Minibinder variants against a Nannocystis HAD-IA family hydrolase

The binder covered a patch of a HAD-IA family hydrolase from Nannocystis where hydrophobic side chains from strands and a helix lay beside an exposed strand edge, with arginines around the rim. The 65-residue starting design paired its third strand with that edge and laid its second helix across the hydrophobic surface. All structures and binding changes here came from computational prediction, not from experiments.

Target sequence: MRFDAAIFDYDGVLVELDRSRAASLFHGRSPLPVRALHQRWEAFCADHHGERLIASEMWRAFWEGLGPELRIPEAALAEICAYDYLTLFRRYPDALDAFREARRLGLRIGVLSNSALPRFESPSAPLPVTELADVVRVPARGSAVKPEPAAYLDVARLLGTSPDRCLFFDDEPSFVAAARAAGMRGFLVRRSAGPAGRSGRREGPVGPPGPRPRLGL

Starting binder sequence: MKVKVTKNEDGDYDLDIEYDEDEEDEDDITLTIDDEEDAEAAAEAPRSGELRGLAAIFYLVRRRQ

This is the structural model for those sequences.
């Protein structure tokens, strides 16, 4: 048997931000467009990875800082803070099929994410990875994150295997390069290869691959 | 399903996974790999409509399991 495990990133591989839904939440409430808010959120999460906040606490902390900066009225800010931001994410249609096929082939399933905290344990999570995966590895305080080699070695160890028997899927080129350097078979995932124009047969948004960092630490 | 293999400017291999029919649930996806043997195997893999999107890569794993 050549491989023992398949390891997936979360954002940009299994789930994506639903930009239409995000736009609806912020319409009339924020002077920044969704793309700019997304970038600010990702920077905030990167600065706070390894903190022991639950998803709603991270969301509230972000808006407590940004809301006054953007002069968002208190009532609108309260509505934003009460929103369950995990519902802004949708899983890709093939995410479950990938897990099922990996399982059918006898592969153990890992999720390796730089997201912090229990976003994956929430009932609002768009993909129940804590039920579907054998290992969900997220940063704890002081633990390694991608692209640090120890993050890859650790997830392989938790899966009971070595890097050279792992498939690895991520949409960030530097994270894939680091996985390959650790000995994994790395695949750079690029989403949004669908038609540029509208299709009468598809309804959900098919956005570009998550270009940058993860949401929902 | 078709897998189109192209060697890119970085010396890696782009696997464009496309479907022949207008099926409502089909998504195009590109996977980039650095292994020439796997790229050659992907180019030679039999077509199948069973696996979709990201799952289609497991054809490479299937023949070795």
């Amino acid at each position: 048997m050549r491989f023992d495990a398949a390891i997936f990133d979360y954002d940009g591989v299994l789930v994506e931000l639903d930009r239409s839904r995000a736009a609806s939440l912020f319409h009339g409430r924020s002077p920044l467009p969704v793309r700019a808010l997304h970038q600010r959120w990702e920077a905030f999460c990167a600065d706070h990875h390894g903190e022991r906040l639950i998803a709603s606490e991270m969301w509230r902390a972000f808006w407590e800082g940004l809301g006054p900066e953007l002069r968002i009225p208190e009532a609108a800010l309260a509505e934003i803070c009460a929103y369950d931001y995990l519902t802004l994410f949708r899983r890709y249609p093939d995410a479950l099929d990938a897990f099922r096929e990996a399982r059918r082939l006898g592969l153990r399933i890992g999720v390796l994410s730089n997201s912090a905290l229990p976003r994956f344990e929430s009932p609002s999570a768009p993909l129940p990875v804590t039920e579907l995966a054998d290992v969900v590895r997220v940063p704890a305080r002081g633990s390694a994150v991608k692209p640090e080699p120890a993050a890859y070695l650790d997830v392989a160890r938790l899966l009971g295997t070595s890097p050279d028997r792992c498939l690895f899927f991520d949409d960030e080129p530097s994270f894939v390069a680091a996985a390959r350097a650790a000995g994994m078979r790395g695949f750079l995932v690029r989403r949004s290869a669908g038609p540029a124009g509208r299709s009468g047969r598809r309804e959900g948004p098919v956005g570009p691959p998550g270009p940058r960092p993860r949401l929902g630490l | 399903m078709k897998v189109k293999v192209t060697k890119n400017e970085d010396g890696d291999y782009d696997l464009d996974i496309e479907y022949d029919e207008d099926e409502e649930d089909e998504d195009d996806i590109t996977l980039t790999i650095d292994d020439e043997e796997d790229a050659e195997a992907a180019a030679e893999a039999p077509r199948s409509g069973e696996l979709r999107g990201l799952a289609a890569i497991f054809y490479l794993v299937r023949r070795r399991q």

Each variant was made from, and compared with, the best design so far. All edits were to the binder.

Variant 1. With L31→Q and L54→R, predicted affinity fell sharply. L31, on the third strand, had rested on target F187 and V189, and L54, on the second helix, on target F8, A98 and F169. The variant could not be placed reliably. Polar or charged groups were probably costly on this hydrophobic surface, though either edit could have been responsible.

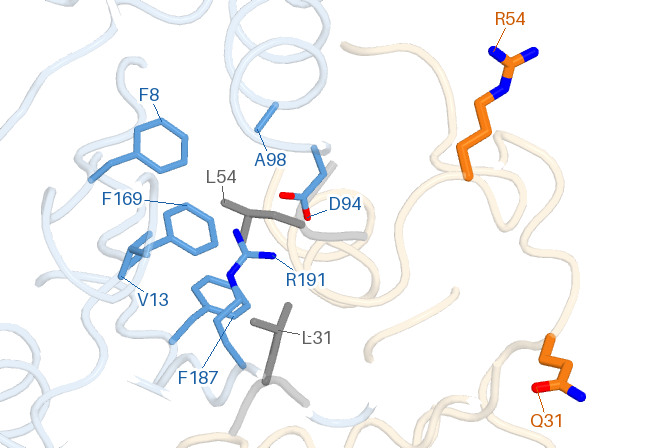
L54→R and L31→Q laid onto the earlier pose near target F8, A98, F169 and F187, with old side chains gray, new ones orange and target residues blue. These views use one predicted model apiece and draw its polar contacts as dashes; the text counts only contacts that most of the models share.

Variant 2. D28→E and T30→A left predicted affinity about level. Loop position 28 made no stable contact with either side chain. Strand residue T30 had packed against target R190 and shared a backbone hydrogen bond with it; alanine kept neither contact. The binder shifted, and new contacts, including its M1 against target P93 and D94, may have compensated. The edits were not kept.

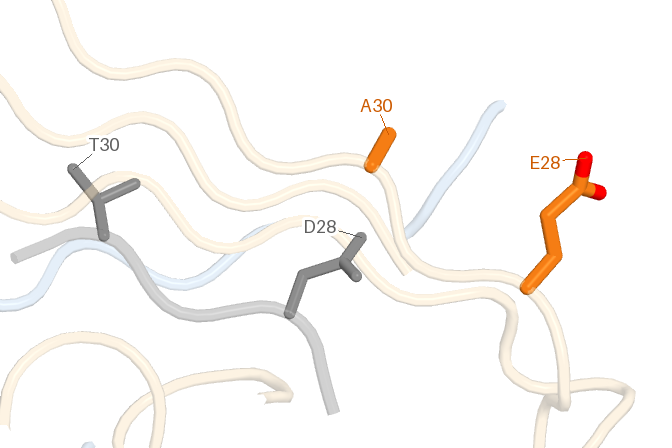
T30→A and D28→E, with the old binder laid onto the new pose and no target residue close enough to draw.

Variant 3. The pair D34→Q and F58→L was expected to reduce affinity. Loop residue D34 had formed a salt bridge with target R180. F58, on the second helix, had filled a pocket lined by target A6, F8, A98, A102, L105, L167 and F169. No reliable pose emerged. Leucine may have underfilled the pocket, but the lost charge was another possible cause.

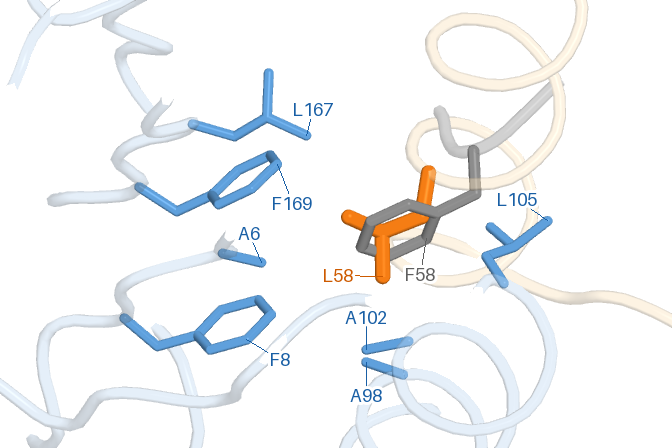
F58→L among target A6, F8, A98, A102, L105, L167 and F169.

Variant 4. Predicted affinity fell with D34→S and D38→E. The aspartates had formed salt bridges with target R180 and R185, respectively. Serine removed one charge, while glutamate held the other farther out from the first helix. Either could have disturbed the pairing, but the modelled pose was too uncertain to tell.

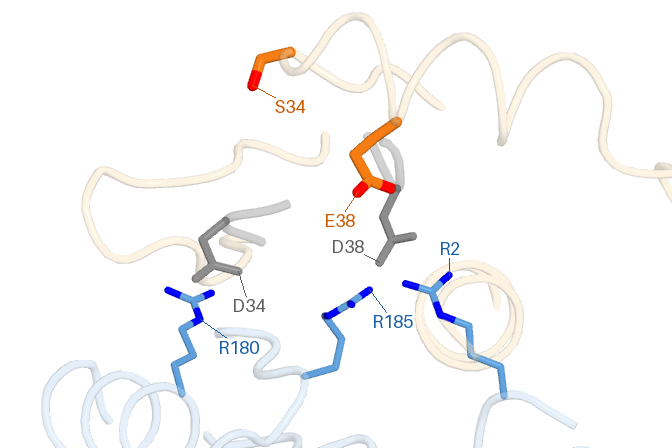
D38→E and D34→S laid onto the earlier pose near target R180 and R185.

Variant 5. E26→L together with D35→F lowered predicted affinity. Both sat in loops, where E26 had no lasting target contact and D35 only grazed target R185. The old contacts did not explain the loss, and the new pose was unreliable.

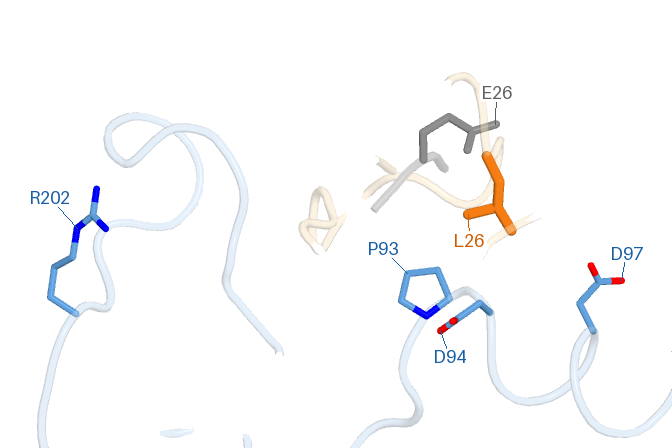
E26→L with target P93, D94, D97 and R202.

Variant 6. D35→P and Q65→N were expected to reduce affinity. D35 had been marginal to the interface, while the binder's last residue, Q65, had leaned on target M1. Proline may have constrained the loop, or the shorter asparagine may have lost reach; no dependable pose was available to distinguish these.

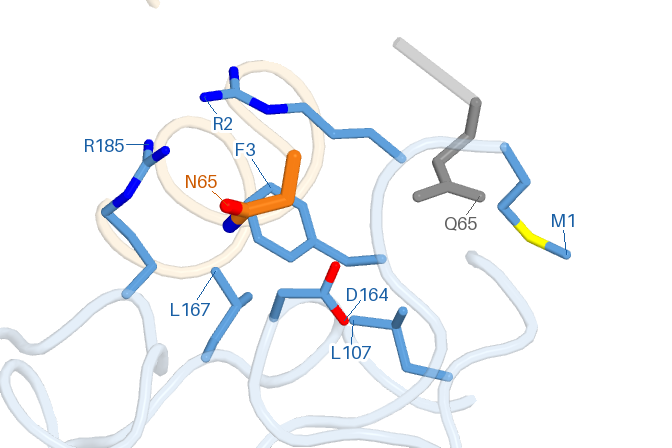
Q65→N laid onto the earlier pose near target M1, R2 and F3.

Variant 7. When D35→E was combined with R62→T, predicted affinity dropped. The first edit kept the charge near target R185. The second replaced a long side chain that had lain against target L105 with a short, branched one less suited to a helix. That offered a possible explanation, although the variant's placement was uncertain.

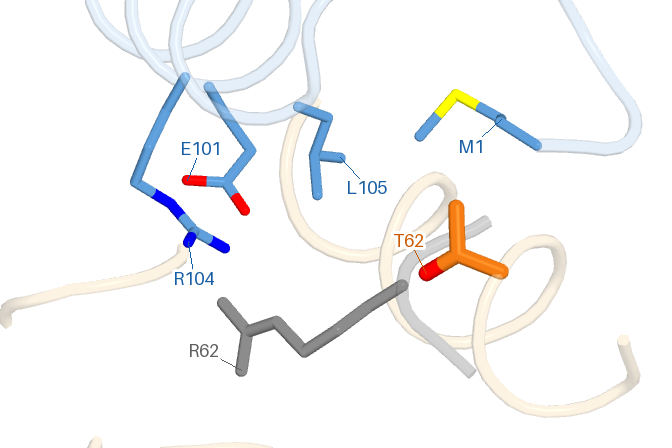
R62→T near target E101, R104 and L105.

Variant 8. D28→E with I57→L made little difference to predicted affinity. E28 gained a backbone hydrogen bond to target S192. On the second helix, I57 had touched target F169 and F187, whereas leucine reached only F187. Gains and losses may have balanced, and neither edit was kept.

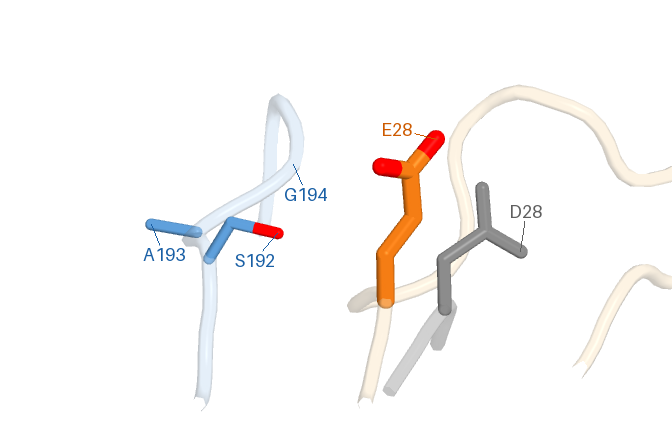
D28→E beside target S192, A193 and G194.

Variant 9. Predicted affinity declined with T30→V and G53→A, and no trustworthy pose was found. T30 had paired with target R190, and loop residue G53 had just brushed target D94. Since variant 2 tolerated losing the threonine, suspicion fell on the glycine, which may have allowed a tight turn into the helix. Neither edit was tested alone.

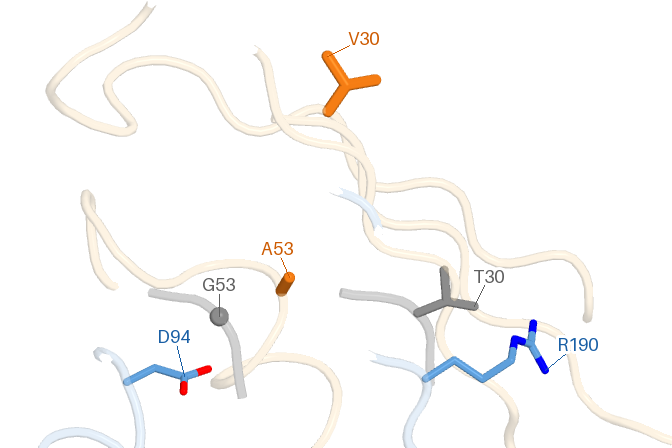
T30→V and G53→A laid onto the earlier pose near target R190 and D94.

Variant 10. I29→L and D35→E were expected to reduce affinity. I29 had packed against target V189 and R191, and leucine generally favors strands less than isoleucine does. However, the pose was unreliable, and every variant replacing D35 had lost predicted affinity, so its slight contact with target R185 may have understated its role.

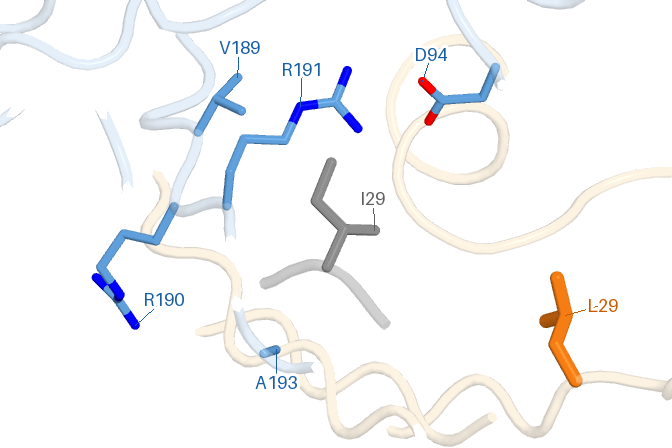
I29→L laid onto the earlier pose near target V189, R190 and R191.

Variant 11. Predicted affinity held roughly steady with D28→V and L31→F. V28 made the backbone hydrogen bond to target S192, which evidently needed no acidic side chain. F31 kept leucine's contacts with target F187 and V189 and added F169, but binder L54 lost F169 and picked up target V13. The ring seemed to redistribute packing without improving it, and the edits were dropped.

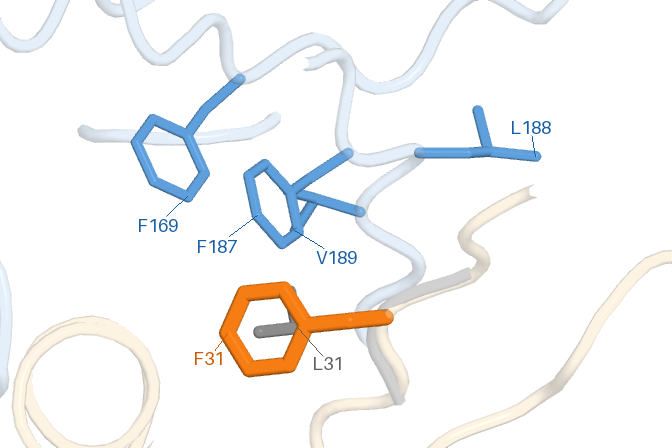
L31→F against target F169, F187, L188 and V189.

Variant 12. R52→G and L54→V produced no clear change in predicted affinity and were not retained. Loop residue R52 had only skimmed target D94 and D97. V54 lost target A98 but kept F8, F169 and the backbone hydrogen bond to D94, suggesting that a smaller hydrophobic residue could serve here. The binder shifted, exchanging contacts along target V189 to R191 for others at P93, D94 and R180.

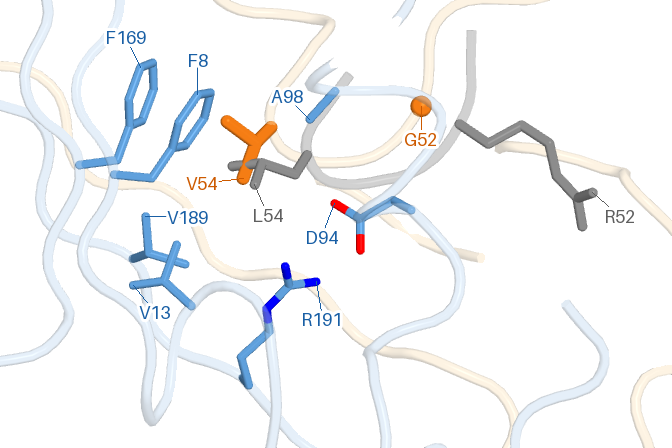
L54→V and R52→G with target F8, D94, A98 and F169.

Variant 13. With L54→I and L60→F, predicted affinity rose. I54 gave up target F8 but retained A98, F169 and the hydrogen bond to D94. L60, on the same helix, had made no stable contact, whereas phenylalanine reached target F187. The added aromatic packing plausibly helped, though the edits were not separated. This became the best design so far.

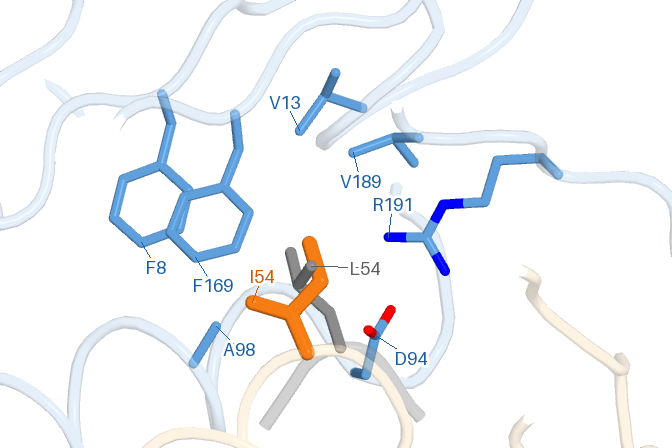
L54→I near target F8, D94, A98, F169 and V189.

Variant 14. D27→E and S48→A were expected to enhance affinity, and both were carried forward. In the preceding design, loop residue D27 had formed a salt bridge with target R202. The longer glutamate paired with target R90 instead and packed against P93, while binder I54 gained target V189. Position 48 made no stable contact before or after, but alanine may have steadied the first helix.

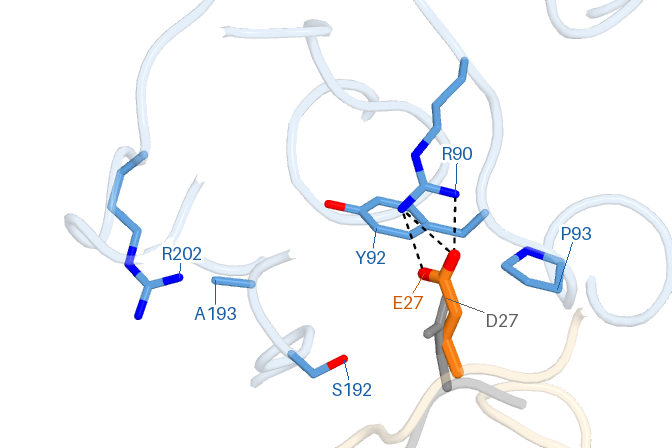
D27→E with target R90, P93 and R202.

Variant 15. E26→D and Q65→M brought predicted affinity down. The shorter D26 lost a faint contact with target P93, and M65 lay against target R2 instead of M1. Binder D35 gained a salt bridge with target R185, but F60 lost target F187, which may have mattered more.

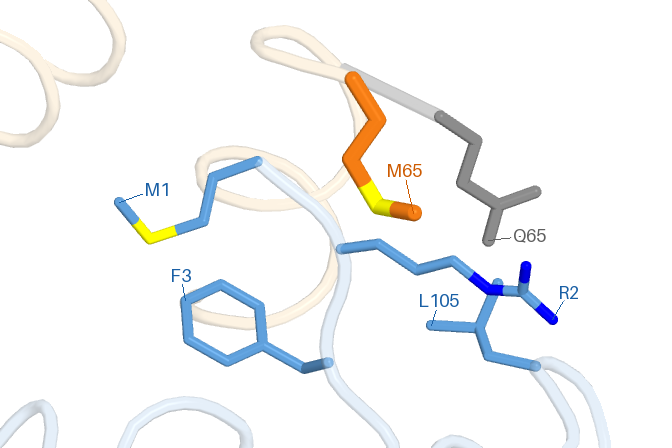
Q65→M near target M1, R2, F3 and L105.

Variant 16. Predicted affinity rose sharply with P46→A and I57→V, and both were kept. Position 46 had no stable target contact either way, but replacing proline may have regularized the first helix. V57 retained target F169 and F187 with less bulk, perhaps letting the second helix settle closer. Binder R52 gained target P93 and V61 gained target L167, while D34 lost target R180. These contacts alone did not clearly explain so large a gain.

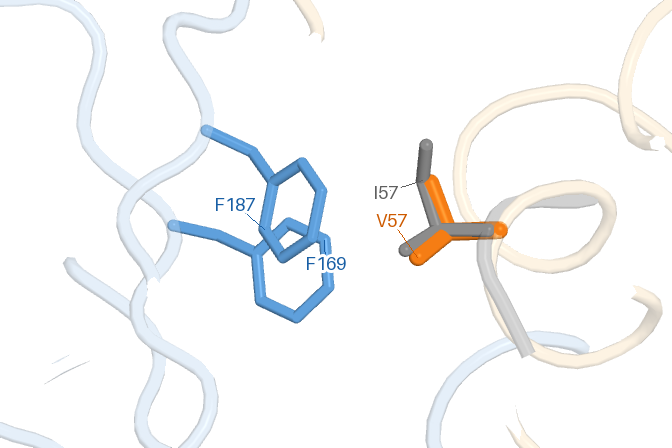
I57→V against target F169 and F187.

Variant 16 was the best design overall, carrying D27→E, P46→A, S48→A, L54→I, I57→V and L60→F. Its interface was modelled with confidence, and its predicted affinity was far above that of the start.

Final binder sequence: MKVKVTKNEDGDYDLDIEYDEDEEDEEDITLTIDDEEDAEAAAEAARAGELRGIAAVFYFVRRRQ

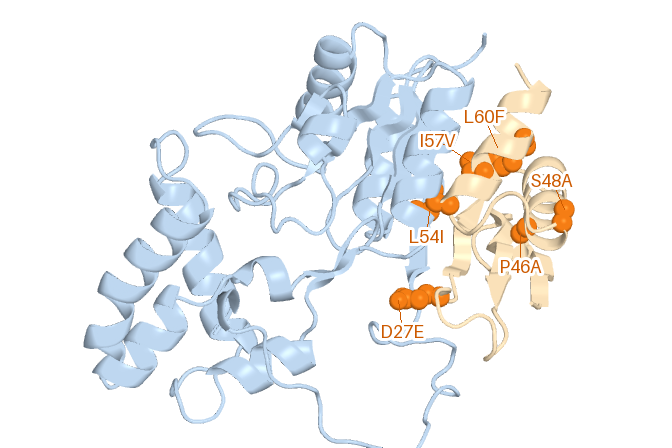
The final complex, with the target pale blue, the binder pale orange and side chains that differ from the start as orange spheres.

The predictions favored a hydrophobic helix face: phenylalanine at binder position 58 in the pocket around target F8 and F169, compact branched residues at 54, 57 and 61, and an aromatic ring at 60 against target F187. Alongside it, binder T30 and T32 paired through their backbones with target R190 and L188, while hydrophobic residues at 29, 31 and 33 covered target V189 and F187.

At the rim, the predictions favored acids facing the target's arginines: binder D12 with R180, D14 with R190, E27 with R90, and D34 and D38 with R185. Binder R52 supplied the opposite charge for target D97, and alanines suited the first helix at 46 and 48. The main things to avoid were polar or charged residues at 31 and 54, a smaller residue at 58, and replacement of E26, D34, D35 or Q65. Each of these warnings rested on paired edits, so none was established for a single position.